The target was a putative biotin/lipoyl attachment domain from Pseudomonadota.

Target sequence: MSDIKIDEALWASSIFPEGTLVRWLVPDGASVAAGHGIAVVRIEDALHEITAPSDGRITIVAGENSVVDPGALIATLSE

Starting antibody Fv, with VH and VL each numbered sequentially: VH: QVQLQESGPGLVKPSETLSLTCTVSGFSVSIDQWHWVRQAPGKGLEWLGVIYSNGSTAYNTPFTSRLTISVDTSKNQFSLKLSSVTAADTAVYYCARQGGLTRFHWGQGTLVTVSS VL: EIVLTQSPDFQSVTPKEKVTITCRASQSVDQLLHWYQQKPDQSPKLLIKHATELASGIPSRFSGSGSGTDFTLTINSLEAEDAATYYCQQQLTTLITFGQGTKLEIK

The two are predicted to dock like this:
Amino acid sequence: MSDIKIDEALWASSIFPEGTLVRWLVPDGASVAAGHGIAVVRIEDALHEITAPSDGRITIVAGENSVVDPGALIATLSE
Amino acid sequence: QVQLQESGPGLVKPSETLSLTCTVSGFSVSIDQWHWVRQAPGKGLEWLGVIYSNGSTAYNTPFTSRLTISVDTSKNQFSLKLSSVTAADTAVYYCARQGGLTRFHWGQGTLVTVSS
Amino acid sequence: EIVLTQSPDFQSVTPKEKVTITCRASQSVDQLLHWYQQKPDQSPKLLIKHATELASGIPSRFSGSGSGTDFTLTINSLEAEDAATYYCQQQLTTLITFGQGTKLEIK
Repeated sequence: MSDIKIDEALWASSIFPEGTLVRWLVPDGASVAAGHGIAVVRIEDALHEITAPSDGRITIVAGENSVVDPGALIATLSE
Repeated sequence: QVQLQESGPGLVKPSETLSLTCTVSGFSVSIDQWHWVRQAPGKGLEWLGVIYSNGSTAYNTPFTSRLTISVDTSKNQFSLKLSSVTAADTAVYYCARQGGLTRFHWGQGTLVTVSS
Repeated sequence: EIVLTQSPDFQSVTPKEKVTITCRASQSVDQLLHWYQQKPDQSPKLLIKHATELASGIPSRFSGSGSGTDFTLTINSLEAEDAATYYCQQQLTTLITFGQGTKLEIK
């Protein structure tokens, strides 16, 4: 089981450390391949697609429309 | 890569069930999510529904009572059944894989005509 | 249901001119609105993703703008090959909707 955290580098040019989890692209418990788009976050005025780091089954942790910080845990991935 | 091929009867009689199969090559149908979209001749694109890897489905509102999308993992296929068809269901039907927000892989489409 | 309404439905256009197509959503879709081009007997082709981002391999004469409910696709200097039907598409949630389409023909 591995953690899916939002890459802190997405805030590299931002003065506001908050983002919003706009949408999950897959339902809780979905099986995904590495590189699959799994969520969309907004940081300031930009959307960022978050991808699965490896194959596995997603357990969603952060809800849609929730506030997320750099490095936030948004899901876990079981192999 | 990923290749999707629609198959099924090109002609269906009114009131019967339209049945199509999408055969997936180069990727497992058990991963990602799988859509059906149609386009009546001379008309726009109409999304029908999706099936997710966990077996759950979502259907466009006008079709909730007539549409079934299912998966056959042993054949690496997913299918559409649309019951009680009329001439208004005549269309080109596309299957598609969604691997991301905008990352779609489309089939080539198959025309289904509903006629006596 | 989120309804997308495009304008115009049809336009006859002159090469080299600027063309603007609009899409209005019945409720906010943030920037989760995409533009597709479809030529006869072909599958739809992605042009613009996330309202403003040019898809890979798409000529720079295409651009998109907007957020929320009002979106615009612009073709800055129309080419003959741009004769096609254009659709906006949203997926804010699970349900996908398309606009009714805008057909462009060359004069």

The structures and the effects on binding described here were all computed predictions, not measurements.

## Round 1: VL D30V

The calculation was about neutral on VL D30V. In CDR-L1, aspartate had formed a salt bridge with target R42, whereas valine rested against target R42 and L47. VL Q91 also stopped packing against target R23. Nonpolar contact may have made up for the lost charge pair, but the starting design was retained.

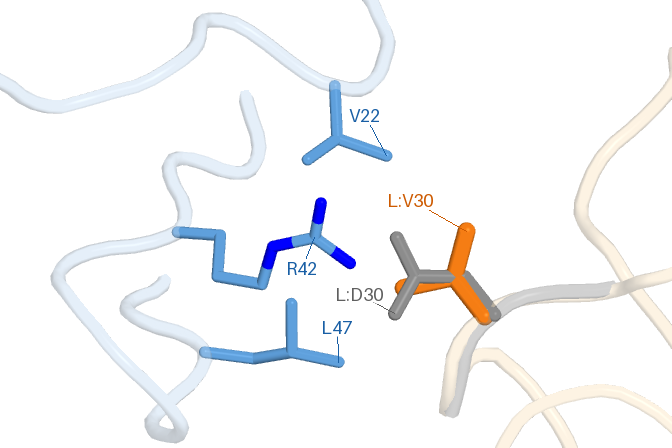
VL D30V is shown with the old side chain in gray, the new one in orange, and target V22, R42 and L47 in blue. The close-ups each come from a single predicted structure, whose polar contacts are dashed; the text counts only contacts that most of the models share.

## Round 2: VH Q33W

VH Q33W was strongly disfavored by the calculation. The CDR-H1 glutamine had hydrogen-bonded to the backbone of target L25, and with tryptophan the complex could not be modelled reliably. A large, rigid ring probably could not fit where the slender amide had reached the main chain.

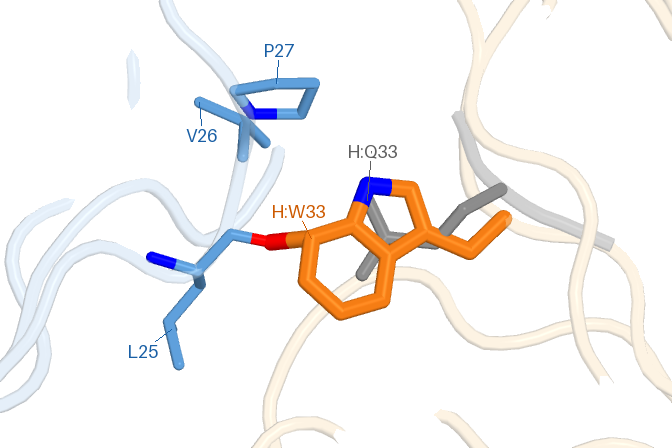
VH Q33W is shown with target L25, V26 and P27.

## Round 3: VH S53T

The calculation disfavored VH S53T. Serine in CDR-H2 had made a hydrogen bond to the backbone of target S31, while the threonine variant had no dependable placement. Threonine keeps the hydroxyl, so its extra methyl group may have crowded the site or turned that hydroxyl away.

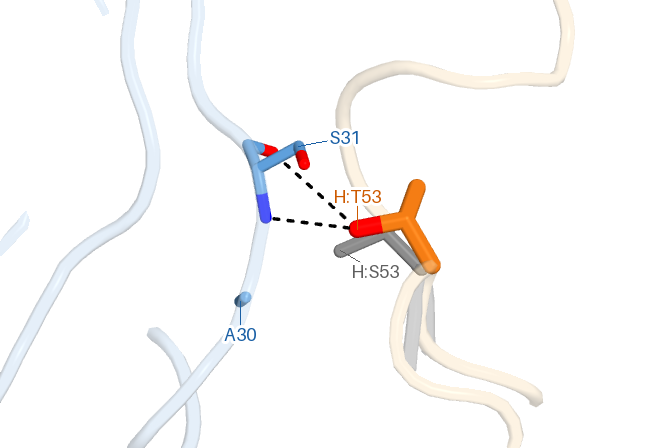
VH S53T appears beside target A30 and S31.

## Round 4: VL E53R

VL E53R made little difference to the calculation and was not kept. The CDR-L2 glutamate had no consistent contact with the target, and arginine only grazed target L47, while VH S53 gained packing against target S31. Tolerance of a charge reversal suggested a position at the rim of the interface.

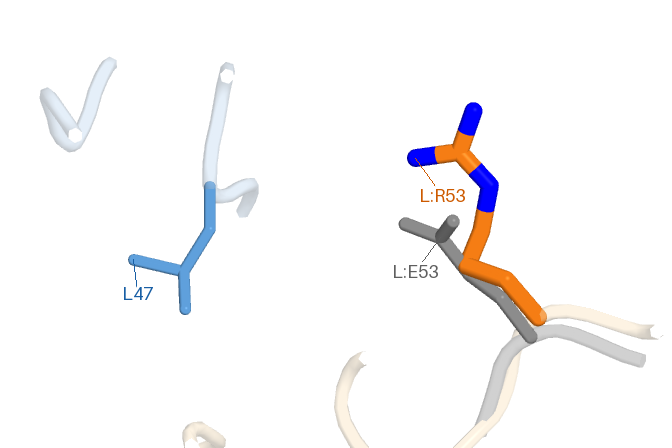
VL E53R is drawn with target L47.

## Round 5: VL Q91K

The substitution VL Q91K was heavily disfavored. In CDR-L3, glutamine had lain against target R23 and shared a backbone hydrogen bond with it. Lysine left the binding geometry uncertain, plausibly because it brought a positive charge close to that arginine.

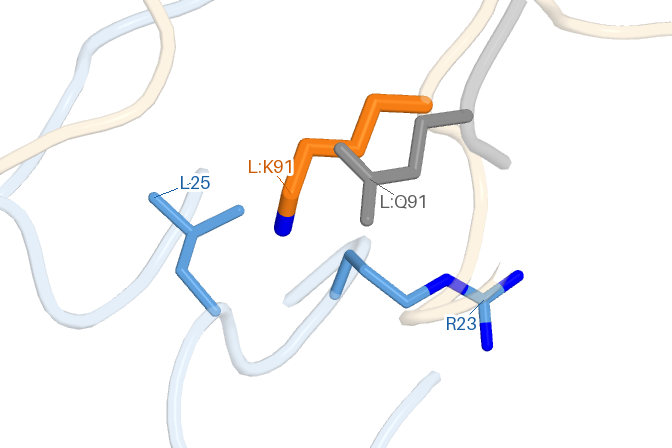
VL Q91K is shown near target R23 and L25.

## Round 6: VL T93N

The calculation neither favored nor disfavored VL T93N, and threonine stayed. Asparagine preserved this CDR-L3 position's backbone hydrogen bond with target R23, which may explain the tolerance. Elsewhere, VH R103 gained a hydrogen bond to the backbone of target G35 and VL L32 met target V40, without evident benefit.

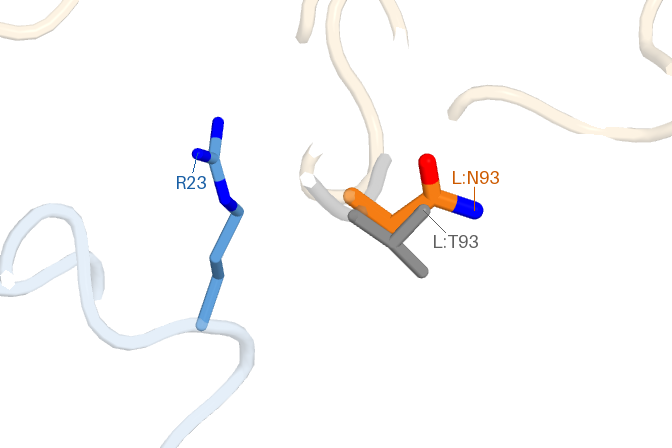
VL T93N appears with target R23.

## Round 7: VL E53V

With VL E53V, the computed outcome was essentially unchanged, and the substitution was set aside. Neither glutamate nor valine engaged the target consistently, although VH R103 again picked up a hydrogen bond to the backbone of target G35. Acidic, basic and nonpolar side chains had now fared alike here.

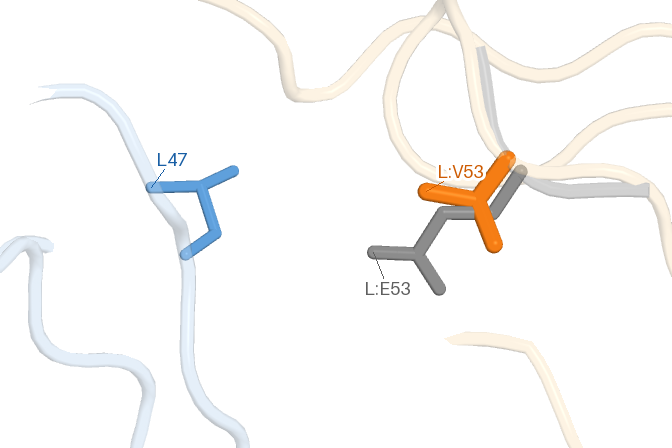
VL E53V is shown alongside target L47.

## Round 8: VL L32V

VL L32V was disfavored by the calculation. The CDR-L1 leucine had packed against target L47, and the valine variant gave no trustworthy arrangement. Valine is also hydrophobic but is shorter and branches nearer the backbone, so reach and shape seemed to matter.

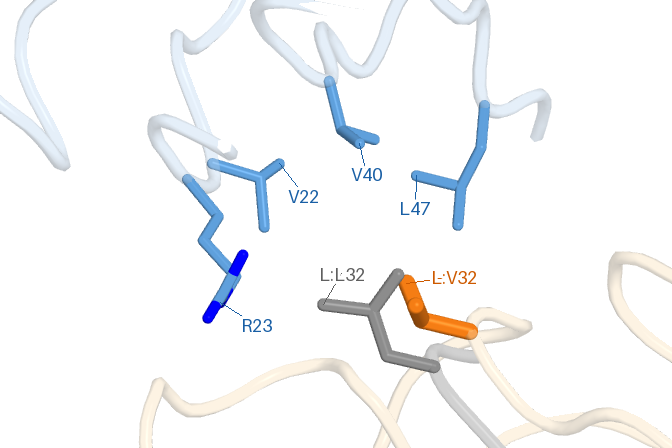
VL L32V is drawn with target V22, R23, V40 and L47.

## Round 9: VL L32G

The calculation strongly disfavored VL L32G. Glycine removed the side chain that had met target L47, and the antibody could no longer be placed with confidence. An unfilled hydrophobic space and a more flexible loop were both plausible causes.

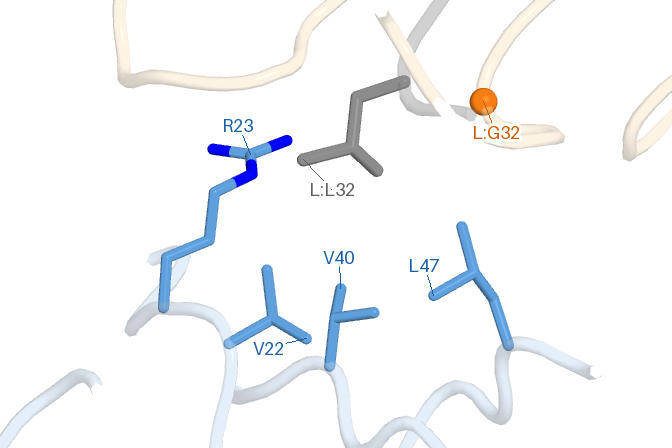
VL L32G is shown with target V22, R23, V40 and L47.

## Round 10: VL L32N

VL L32N was disfavored by a wide margin. The leucine contact with target L47 gave way to an unreliable model of the complex. Asparagine roughly resembles leucine in shape, so the likely problem was polarity: an amide gives up water for little return against a nonpolar surface.

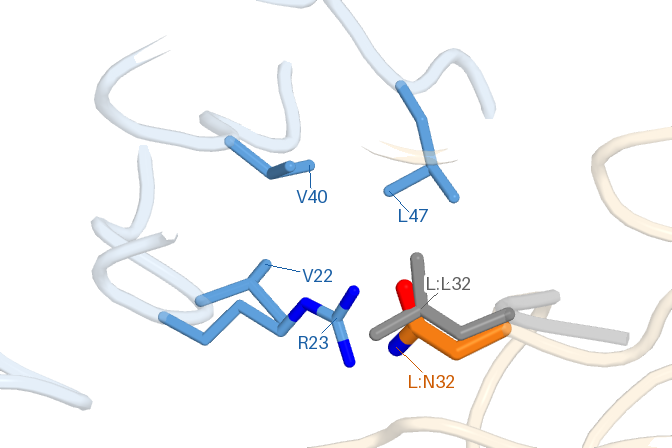
VL L32N appears near target V22, R23, V40 and L47.

## Round 11: VH Q33R

The calculation sharply disfavored VH Q33R. Glutamine had bonded to the backbone of target L25, but the arginine model was too uncertain to assign contacts. Arginine can also donate hydrogen bonds, which pointed to its length or charge as the obstacle.

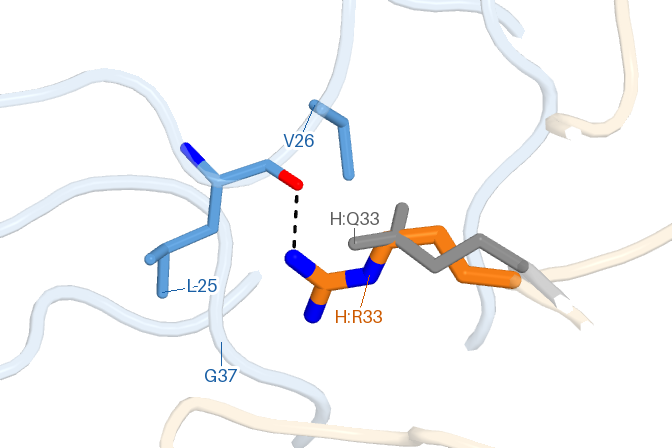
VH Q33R is shown with target L25, V26 and G37.

## Round 12: VH R103K

VH R103K was favored by the calculation and gave the best design so far. The CDR-H3 arginine had brushed target G35, H36 and G37, whereas lysine brushed only G35. Elsewhere, VH D32 gained a hydrogen bond between its backbone and that of target S31, and VH S53 packed against the same residue. The local contacts did not explain the gain, though the slimmer lysine may have let neighboring loops settle differently.

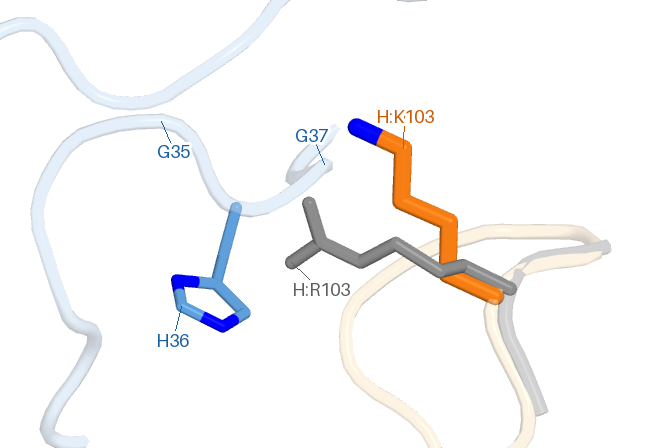
VH R103K is drawn beside target G35, H36 and G37.

## Round 13: VH S53Q

Added to the design carrying VH K103, VH S53Q was strongly disfavored. Serine had both packed against target S31 and bonded to its backbone, while glutamine yielded no credible placement. Together with the milder penalty for threonine, this suggested room for only a small side chain.

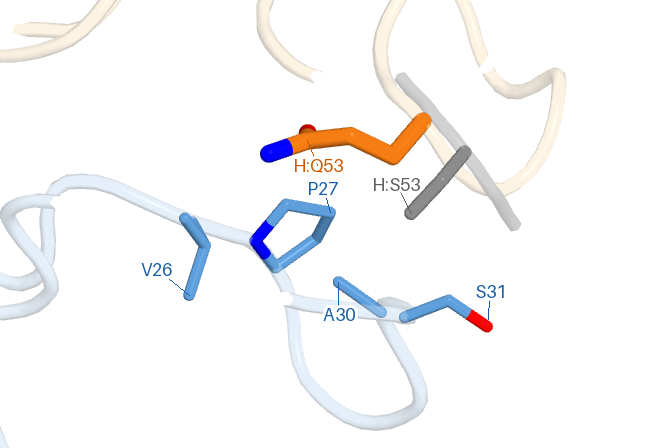
VH S53Q appears with target V26, P27, A30 and S31.

## Round 14: VH I31G

The calculation heavily disfavored VH I31G. Isoleucine in CDR-H1 had covered target V32 and A33, and with glycine the docking became uncertain. Removing the side chain presumably left this small nonpolar patch bare and may also have loosened the loop.

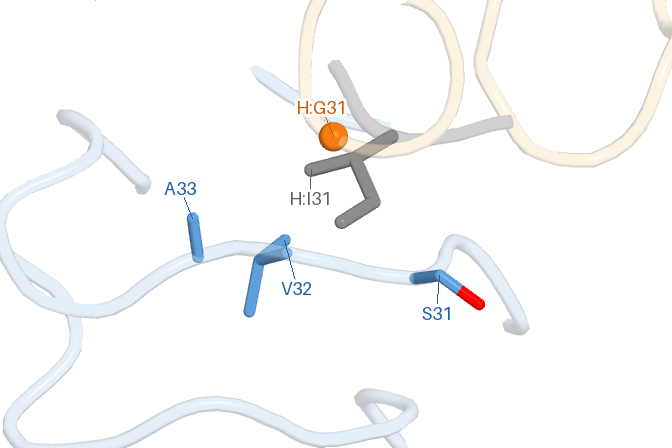
VH I31G is shown near target S31, V32 and A33.

## Round 15: VH Q33K

VH Q33K was strongly disfavored relative to the best design so far. Glutamine had supplied the hydrogen bond to the backbone of target L25, and lysine produced no reliable structure to compare. As with arginine, a long, charged side chain was probably hard to accommodate so close to the target's main chain.

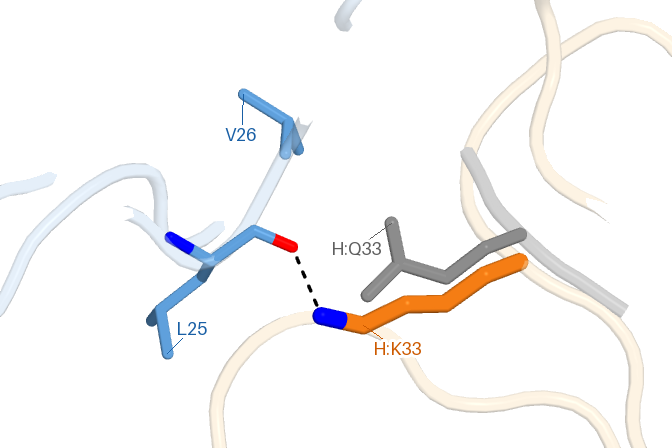
VH Q33K is drawn with target L25 and V26.

## Round 16: VH Q33N

The calculation favored VH Q33N, which joined VH R103K in the best design so far. Asparagine kept the hydrogen bond to the backbone of target L25 with a side chain one methylene shorter. The backbone bond between VH D32 and target S31 disappeared, as did the packing of VL Q91 against target R23, so the contacts alone did not account for the gain. A compact amide may have made the same bond with less crowding.

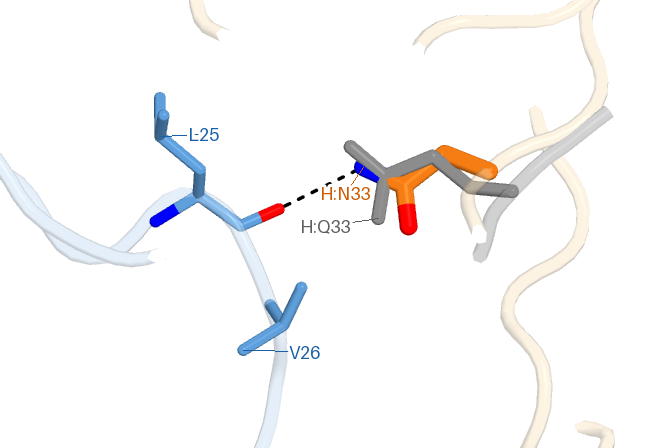
VH Q33N appears beside target L25 and V26.

## Round 17: VH G99T

VH G99T was favored by the calculation and was carried forward. Like glycine, threonine in CDR-H3 formed a main-chain hydrogen bond with the backbone of target G37, but it also packed against target H36. VL D30 gained packing against target R42, while VL L32 lost a contact with target V40. Threonine probably filled space that glycine had left empty without disturbing the backbone pairing.

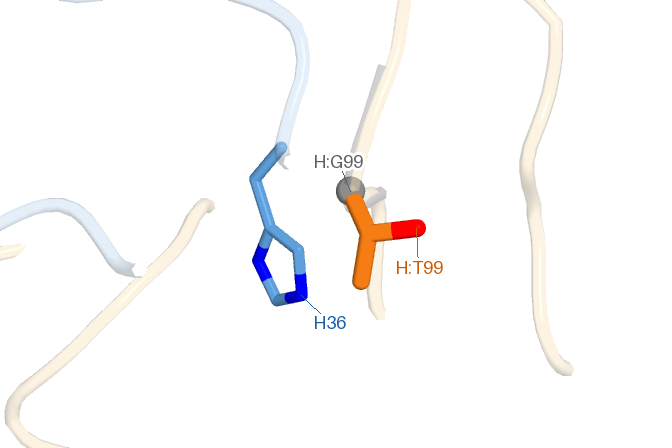
VH G99T is shown with target H36.

## The final design

The best design overall combined VH Q33N, G99T and R103K with an unchanged VL. The calculation strongly favored it over the start, and its interface was predicted with confidence.

Final sequence: VH: QVQLQESGPGLVKPSETLSLTCTVSGFSVSIDNWHWVRQAPGKGLEWLGVIYSNGSTAYNTPFTSRLTISVDTSKNQFSLKLSSVTAADTAVYYCARQTGLTKFHWGQGTLVTVSS VL: EIVLTQSPDFQSVTPKEKVTITCRASQSVDQLLHWYQQKPDQSPKLLIKHATELASGIPSRFSGSGSGTDFTLTINSLEAEDAATYYCQQQLTTLITFGQGTKLEIK

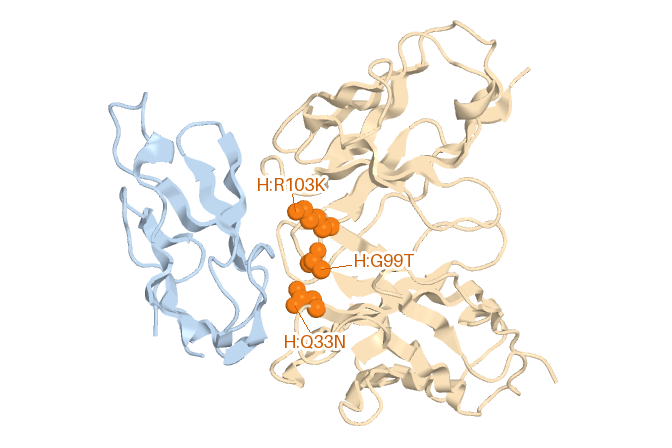
The whole final complex is shown with the target in pale blue, the antibody in pale orange, and the side chains that differ from the start as orange spheres.

## What the target wanted from a binder

The predictions favored compact polar side chains facing the target's exposed backbone. At VH 33, bonded to target L25, asparagine did best, and tryptophan, arginine and lysine were the residues to avoid. At VH 53, bonded to target S31, serine was preferred to threonine and especially to glutamine. In CDR-H3, threonine was favored at VH 99, against target H36 and G37, and lysine was preferred to arginine at VH 103 for less clear reasons.

They also favored substantial hydrophobic side chains on the nonpolar patches: VH I31 against target V32 and A33, and VL L32 against target L47. Glycine was very costly at either position, and neither valine nor asparagine could replace the leucine. Beside target R23, neutral VL Q91 was much preferred to lysine. VL 30, 53 and 93 tolerated the substitutions tried.

The rest of the modelled interface included VH D32 with target H36, VH Y52 with target P27, VH N54 with target P27 and D28, VH L101 with target L25, V40 and E49, and VL Q31 with target L47. These positions were never varied, so their preferences remained unknown. Overall, the predictions favored preserving hydrogen bonds to the target's backbone, keeping its nonpolar patches covered, and avoiding extra bulk or positive charge at the sites that appeared tight.